The antibody Fv covered a largely helical surface of a DUF4351 domain-containing protein from Polyangiaceae. One helix offered an arginine, a lysine and a phenylalanine, and a neighboring helix offered a glutamate, small side chains and a glutamine, with a loop threonine just ahead of it.

Target sequence: MAWYDICVDAQEWYQQQLEEAEQRGRFKAMARLYGIRLGRPLTEAESANLAQRLDRLGEERVGEVMLTSSPDALARWLSDPAAQ

Starting Fv: VH: EVQLQESGPSLVKPSQTLSLTCSVTGDSIESHDWSWIRKFPGNKLEYMGYILYNGSTTYHPSLKSRISITRDTSKNQYYLQLNSVTTEDTATYYCARELLEYWGQGTSVTVSS VL: DIVLTQSPATLSVTPGDSVSLSCRASQSVSVMFHWYQQKSHESPRLLIKYVDELESGIPSRFSGSGSGTDFTLSINSVETEDFGMYFCQQSINEPRTFGGGTKLEIK

Computed backbone of the complex, before any changes:
Amino acid sequence: MAWYDICVDAQEWYQQQLEEAEQRGRFKAMARLYGIRLGRPLTEAESANLAQRLDRLGEERVGEVMLTSSPDALARWLSDPAAQ
Amino acid sequence: EVQLQESGPSLVKPSQTLSLTCSVTGDSIESHDWSWIRKFPGNKLEYMGYILYNGSTTYHPSLKSRISITRDTSKNQYYLQLNSVTTEDTATYYCARELLEYWGQGTSVTVSS
Amino acid sequence: DIVLTQSPATLSVTPGDSVSLSCRASQSVSVMFHWYQQKSHESPRLLIKYVDELESGIPSRFSGSGSGTDFTLSINSVETEDFGMYFCQQSINEPRTFGGGTKLEIK
């Protein structure tokens, strides 16, 4: 393998590690913020739904729901797998 | 200190109903989700289902026709009922909290004539 | 159903060795991936939640890594109390599923 190819492969691996760490960090930060709004930690079922929402709707929409919903509405949103 | 304890029969005959109780101390059953897991001979684990803090349940699809998970909040207990058991339901049954960070000690159930 | 495949099935080591246990998912499980330990005649114990978050009370010689479909549990300098079964588990989709286990045993 040429020296240039080895360097490119290492850079791609490093970027992948950063993206994965950022994804985990976004989930954990958002889960913490949702817990603050609810006054309790998320349940595992709520956490699974949140992870899927972050993937499907993106951080901006998930953050908007967290900031603008009442705690009761937020709990319902988290429990509804079809929520938008 | 949260503690979970399974109780129920250790031997059940085929076609009967298996009924287990999980008694919870150190935590309110309404504050978390609660699960039933079983371990078959040969170290295979199966997540049977769970009851949410609000009373809603989710069941493994292969068990959905014969499983029921219920609770009694006044006794701080939740229950497993598995109908029409066969020898394939022989396993150690565990109750566990939510992310499975607390487990009961397990109860061995044999289904045999 | 999401299938979790653990390898190796058995890992024989001497105390003091460092080891890695692999778990591969049949589809992405996002961050909803956890590791459990079960010693003989005991109940399972949560080691690591959400891929890499060490559960309270678990020694720092345990660590988790991976993403999506490929996950690794690492034990730096295995101690005698670490021998037993290790299971991975996903909670992103129903049914929630466990891997088949890796047995860590003394050489």

All structures and outcomes described here were computed from a structural model, and none was verified by measurement. Residues were numbered sequentially along each chain, not by an antibody convention.

At the start, heavy-chain Asp33, Tyr53 and Glu98 surrounded target Thr43. Light-chain His34, Tyr50 and Ser91 hydrogen-bonded to target Glu44, and light-chain Asp52 formed salt bridges with target Arg24 and Lys28. Each design was built on and compared with the best one so far, called the template.

## Design 1

For this binder, mutating light-chain asparagine 93 to phenylalanine was predicted to hinder binding. This CDR-L3 asparagine had only grazed target Gln52, yet the mutant could not be placed reliably on the target. So faint a contact did not explain the loss, and the starting Fv remained the template.

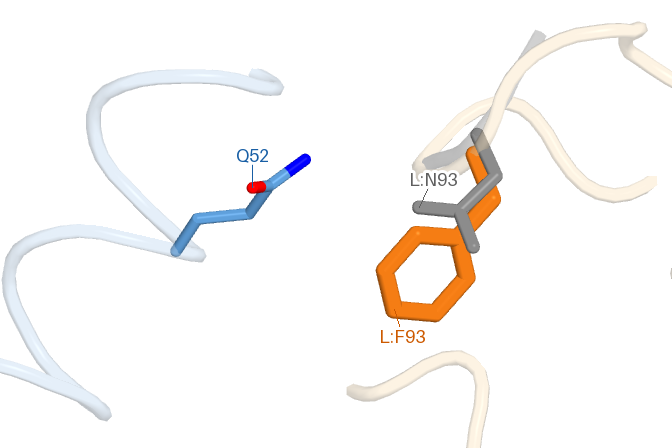
Light-chain asparagine 93 to phenylalanine near target Gln52, with the old side chain gray, the new one orange and the target blue. Throughout, dashed lines are the polar contacts of just the one model drawn; the text goes by what most predictions agree on, which may be fewer bonds.

## Design 2

With heavy-chain leucine 99 mutated to proline, light-chain serine 91 to glycine and light-chain asparagine 93 to aspartate, recognition of the target was expected to deteriorate. The leucine and serine had both contacted target Glu44, and no dependable complex emerged without them. Proline restricts a backbone and glycine loosens it, so both CDR3 loops may have changed shape.

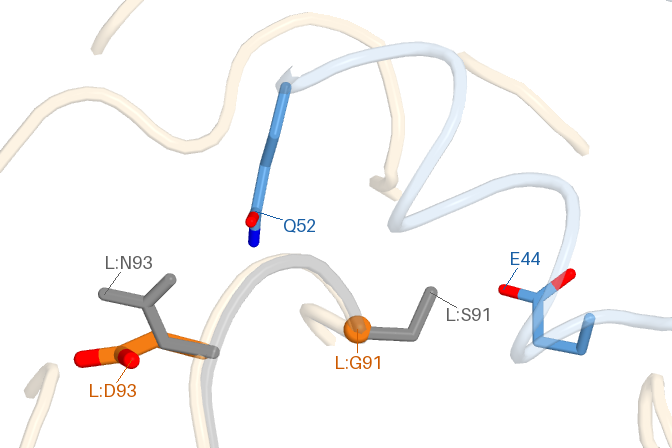
Light-chain serine 91 to glycine and asparagine 93 to aspartate, overlaid on the template's pose beside target Glu44 and Gln52.

## Design 3

Against the template, the light-chain tyrosine 50 to glutamine variant won on predicted affinity. In CDR-L2, the tyrosine had rested against target Phe27 and hydrogen-bonded to Glu44, whereas the glutamine made a backbone hydrogen bond to target Lys28.

Light-chain Ile92 and Arg96 gained contact with target Ala48 and Glu44, respectively, while light-chain Met32 left target Phe27 and Ala51. Removing the bulky ring probably let the light chain settle differently across the helices. This design became the template.

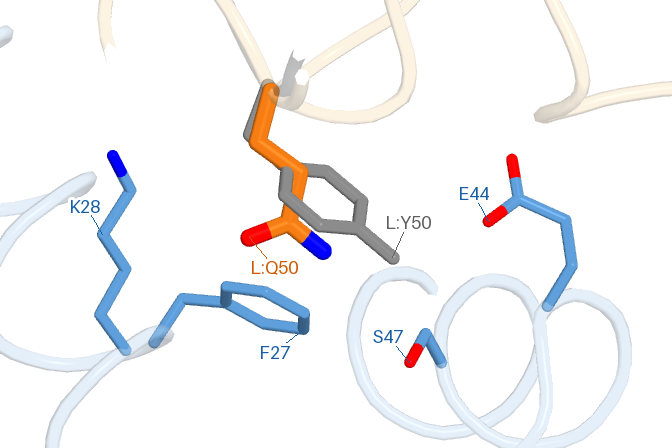
Light-chain tyrosine 50 to glutamine, with target Phe27, Lys28, Glu44 and Ser47.

## Design 4

Mutating light-chain valine 31 to proline, isoleucine 92 to valine and arginine 96 to threonine severely hindered modelled binding. The valine had lain against target Arg24 and Phe27, the isoleucine against Ala48 and Gln52, and the arginine against Glu44. No trustworthy binding mode remained, perhaps because contacts with both helices were disturbed together.

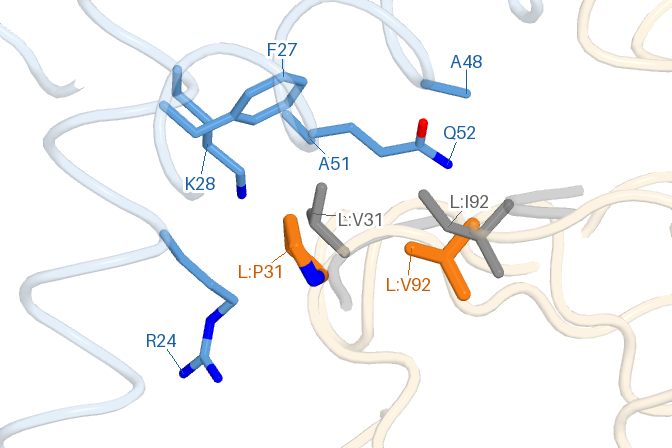
Light-chain valine 31 to proline and isoleucine 92 to valine, with target Arg24, Phe27, Ala48 and Gln52.

## Design 5

With heavy-chain aspartate 33 mutated to alanine, light-chain serine 91 to lysine and light-chain isoleucine 92 to valine, predicted recognition deteriorated sharply. These residues had contacted target Thr43, Glu44 and the Ala48–Gln52 patch, respectively, and the mutant's placement was uncertain. Although lysine complements a glutamate's charge, it may have been too long for the crowded space around target Glu44.

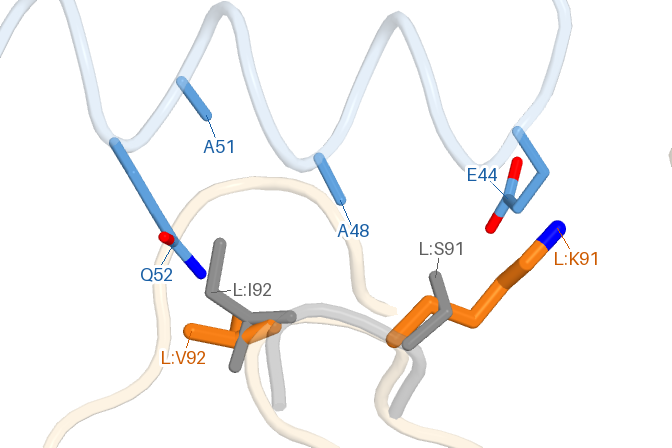
Light-chain isoleucine 92 to valine and serine 91 to lysine, overlaid on the template's pose near target Glu44, Ala48 and Gln52.

## Design 6

The variant combining heavy-chain aspartate 33 to glycine with light-chain glutamine 50 to tyrosine and serine 91 to asparagine lost heavily to the template on computed affinity. It altered partners of target Thr43, Lys28 and Glu44 and gave no reliable complex. Restoring tyrosine undid the mutation from Design 3, which probably contributed, though its share could not be separated.

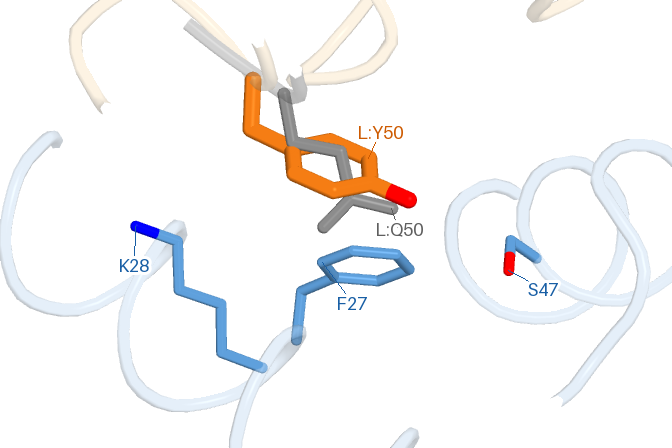
Light-chain glutamine 50 to tyrosine, with target Phe27, Lys28 and Ser47.

## Design 7

For this binder, heavy-chain glutamate 98 to aspartate, together with light-chain serine 91 to alanine and asparagine 93 to aspartate, was predicted to help binding. The CDR-H3 glutamate had leaned on target Glu44 in the template. The shorter aspartate hydrogen-bonded to that residue's backbone and touched target Thr43. Backbone amides at the start of a helix often lack partners, so a carboxylate plausibly suited this spot.

Light-chain Ala91 still touched target Glu44 without the serine's hydrogen bond, and light-chain Asp93 gave up the template's hydrogen bond to target Gln52. Heavy-chain Asp33 and Tyr53 gained hydrogen bonds to target Thr43 and Glu46, respectively, and light-chain His34 fitted more closely against target Glu44. All three mutations were carried forward, with no way to credit one alone.

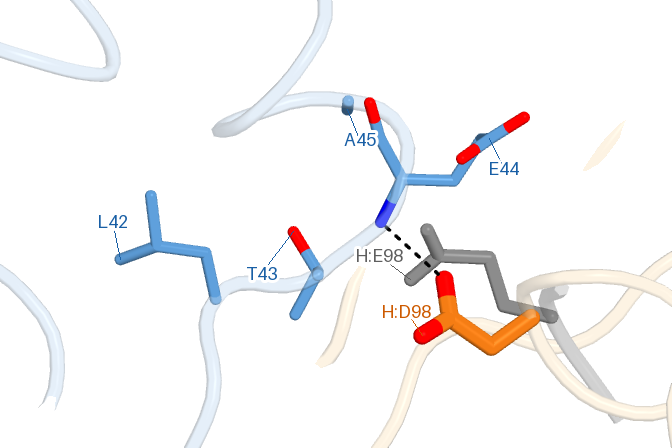
Heavy-chain glutamate 98 to aspartate, with target Leu42, Thr43, Glu44 and Ala45.

## Design 8

With heavy-chain aspartate 98 mutated to asparagine, light-chain histidine 34 to phenylalanine and light-chain valine 51 to isoleucine, recognition was expected to deteriorate greatly. The aspartate and histidine had hydrogen-bonded to target Glu44, and the valine had touched target Arg24. The mutant found no convincing position, possibly because phenylalanine could not offer the glutamate a hydrogen bond.

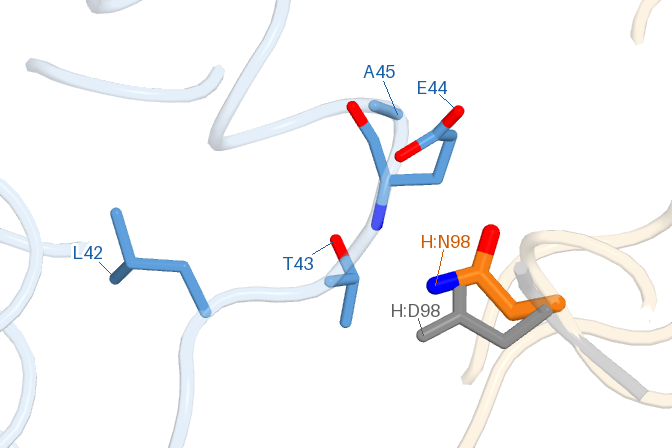
Heavy-chain aspartate 98 to asparagine, overlaid on the template's pose beside target Thr43 and Glu44.

## Design 9

Against the template, the variant with heavy-chain asparagine 54 to threonine, heavy-chain serine 56 to glycine and light-chain serine 30 to glutamine won on modelled affinity. In CDR-L1, the longer glutamine settled against target Ala51, which the serine had scarcely reached. Neither CDR-H2 position held a lasting target contact before or after, so any effect there was presumably indirect. Heavy-chain Leu99 regained contact with target Glu44, while heavy-chain Asp33 lost its hydrogen bond to target Thr43. The three mutations entered the template together.

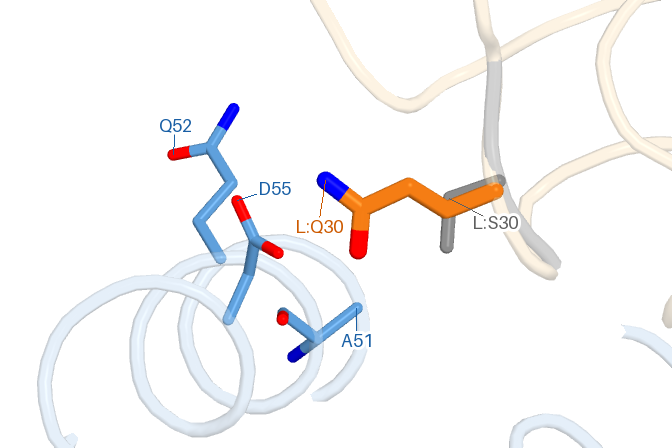
Light-chain serine 30 to glutamine, with target Ala51, Gln52 and Asp55.

## Design 10

Mutating heavy-chain aspartate 98 to alanine, light-chain aspartate 52 to threonine and light-chain isoleucine 92 to valine strongly hindered predicted binding. One lost carboxylate had bonded to the backbone of target Glu44, and the other had paired with target Arg24 and Lys28. The side chain against target Gln52 was also shortened. No credible complex emerged, plausibly because both chains lost a polar anchor.

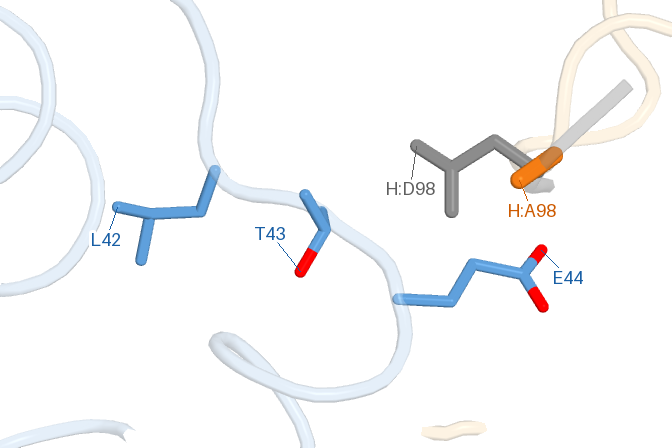
Heavy-chain aspartate 98 to alanine, with target Leu42, Thr43 and Glu44.

## Design 11

With heavy-chain leucine 52 mutated to serine, light-chain methionine 32 to proline and light-chain aspartate 52 to threonine, computed recognition deteriorated. The serine lost the leucine's faint contact with target Ala45, and the proline touched target Ala51 in place of Glu44, Ser47 and Ala48. The threonine stayed against target Arg24 but could form no salt bridges. Gains elsewhere, including light-chain Ile92 against target Ala48, apparently did not compensate.

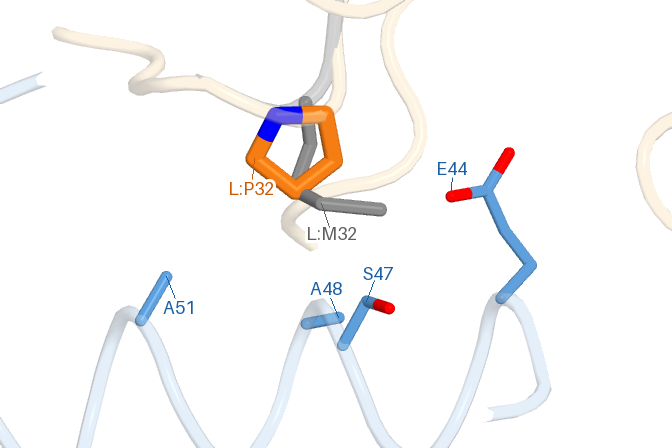
Light-chain methionine 32 to proline, with target Glu44, Ser47, Ala48 and Ala51.

## Design 12

The variant carrying heavy-chain aspartate 33 to isoleucine, heavy-chain leucine 52 to isoleucine and light-chain aspartate 52 to serine lost by a wide margin on predicted affinity. Its placement was too uncertain to reveal new contacts. Losing the salt bridges to target Arg24 and Lys28 was one likely cause, and putting a branched hydrophobic residue beside target Thr43 may have been another.

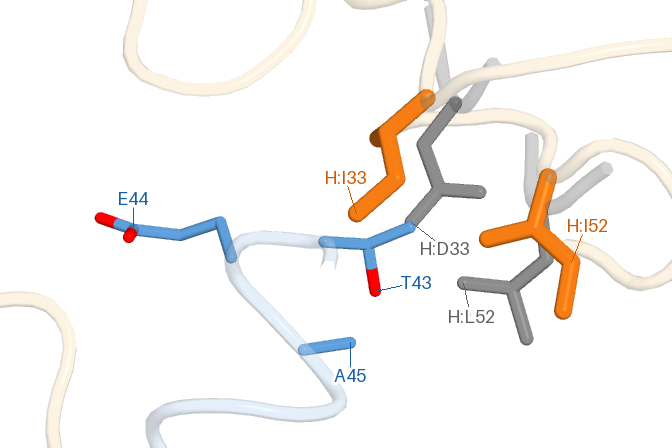
Heavy-chain aspartate 33 and leucine 52, each to isoleucine, overlaid on the template's pose near target Thr43, Glu44 and Ala45.

## Design 13

For this binder, heavy-chain leucine 52 to tyrosine, heavy-chain tyrosine 53 to glutamine and light-chain aspartate 52 to isoleucine were predicted to hinder binding greatly. The new tyrosine rested on target Ala45, but the glutamine lost the old tyrosine's hydrogen bonds to target Arg40 and Glu46. The isoleucine merely brushed target Arg24, with the salt bridges gone, and light-chain Val51 also lost its hold on that arginine. Added packing seemed a poor exchange for these polar contacts.

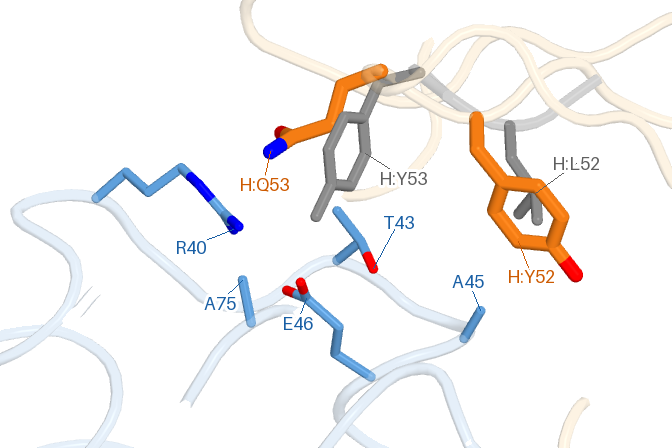
Heavy-chain tyrosine 53 to glutamine and leucine 52 to tyrosine, with target Arg40, Thr43, Ala45 and Glu46.

## Design 14

With heavy-chain tyrosine 53 mutated to histidine, aspartate 98 to glutamate and leucine 99 to isoleucine, recognition was expected to worsen. The histidine only skimmed target Arg40, Thr43 and Glu46. The glutamate lost the bond to the backbone of target Glu44, although the isoleucine kept contact with that residue. Preserving a ring or a charge was apparently insufficient when the reach changed.

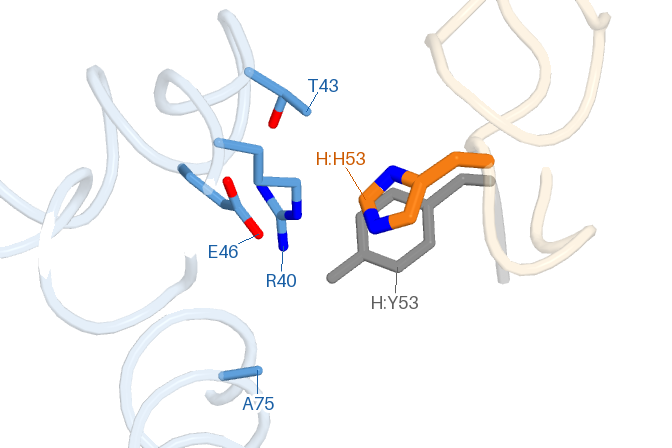
Heavy-chain tyrosine 53 to histidine, with target Arg40, Thr43 and Glu46.

## Design 15

Against the template, the variant with light-chain glutamine 30 to phenylalanine, histidine 34 to asparagine and aspartate 52 to tyrosine lost badly on computed affinity. The original residues had engaged target Ala51, Glu44 and the Arg24–Lys28 pair, respectively. No reliable arrangement was found, and the missing charge was again a plausible contributor.

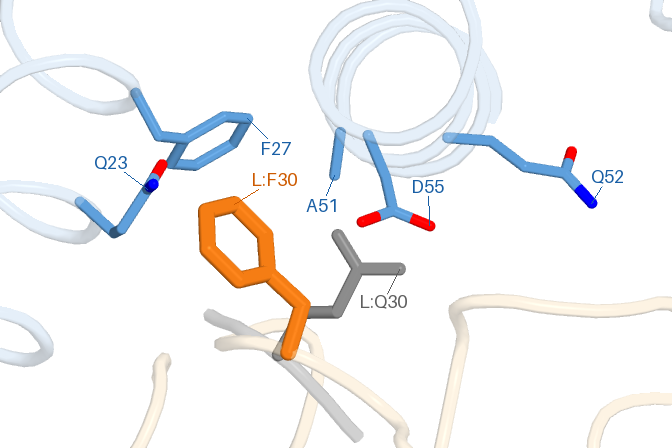
Light-chain glutamine 30 to phenylalanine, with target Phe27, Ala51, Gln52 and Asp55.

## Design 16

Mutating light-chain valine 51 to alanine hindered modelled binding. The valine had pressed against target Arg24, which the alanine hardly reached, and a new contact between heavy-chain Asp98 and target Glu44 did not rescue the design. This single mutation suggested that the arginine benefited from nonpolar support as well as a charged partner.

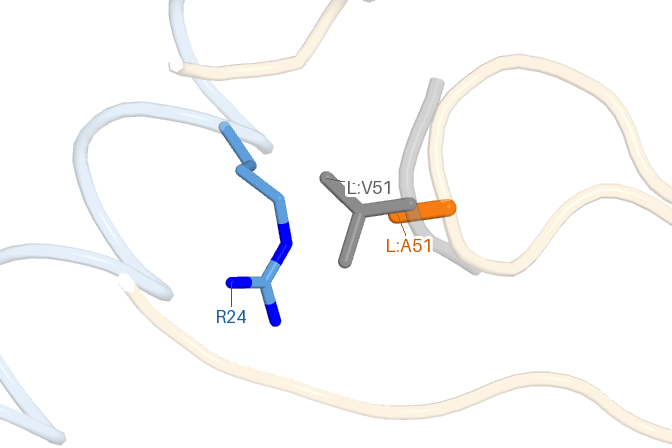
Light-chain valine 51 to alanine, with target Arg24.

## The final template

Design 9 was the best overall, predicted to bind far better than the starting Fv, with moderate confidence in its interface. It carried heavy-chain Thr54, Gly56 and Asp98, and light-chain Gln30, Gln50, Ala91 and Asp93.

Final Fv: VH: EVQLQESGPSLVKPSQTLSLTCSVTGDSIESHDWSWIRKFPGNKLEYMGYILYTGGTTYHPSLKSRISITRDTSKNQYYLQLNSVTTEDTATYYCARDLLEYWGQGTSVTVSS VL: DIVLTQSPATLSVTPGDSVSLSCRASQSVQVMFHWYQQKSHESPRLLIKQVDELESGIPSRFSGSGSGTDFTLSINSVETEDFGMYFCQQAIDEPRTFGGGTKLEIK

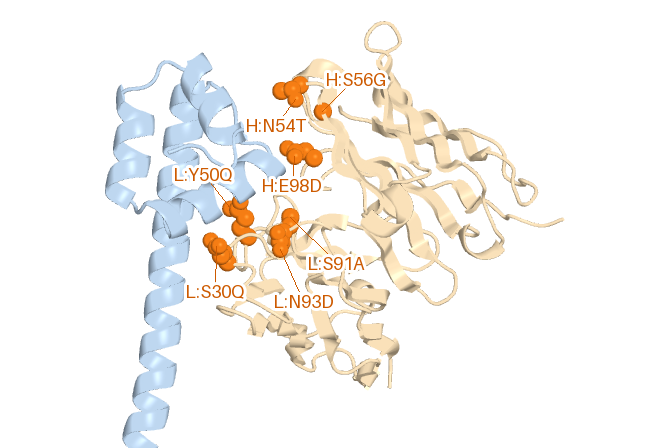
The final complex, with the target pale blue, the binder pale orange and side chains that differ from the start as orange spheres.

At target Arg24 and Lys28, the predictions favored negative charge backed by nonpolar packing: light-chain Asp52 paired with both, light-chain Glu53 with the lysine, and light-chain Val31 and Val51 lay against the arginine. Single mutations supported light-chain valine over alanine at 51, glutamine over tyrosine at 50, and avoiding phenylalanine at 93.

The other preferences were inferred from combined mutations. Around target Thr43 and Glu44, the predictions favored a short carboxylate at heavy-chain 98, a hydrogen-bonding histidine at light-chain 34 and a small alanine or serine at light-chain 91. They also favored heavy-chain Tyr53 reaching target Arg40 and Glu46, with light-chain Gln30, Met32 and Ile92 covering the helix beyond. Designs that removed light-chain Asp52 or heavy-chain Asp33, enlarged light-chain 91 or put proline into a contacting loop were all predicted to bind worse, making these the mutations to avoid.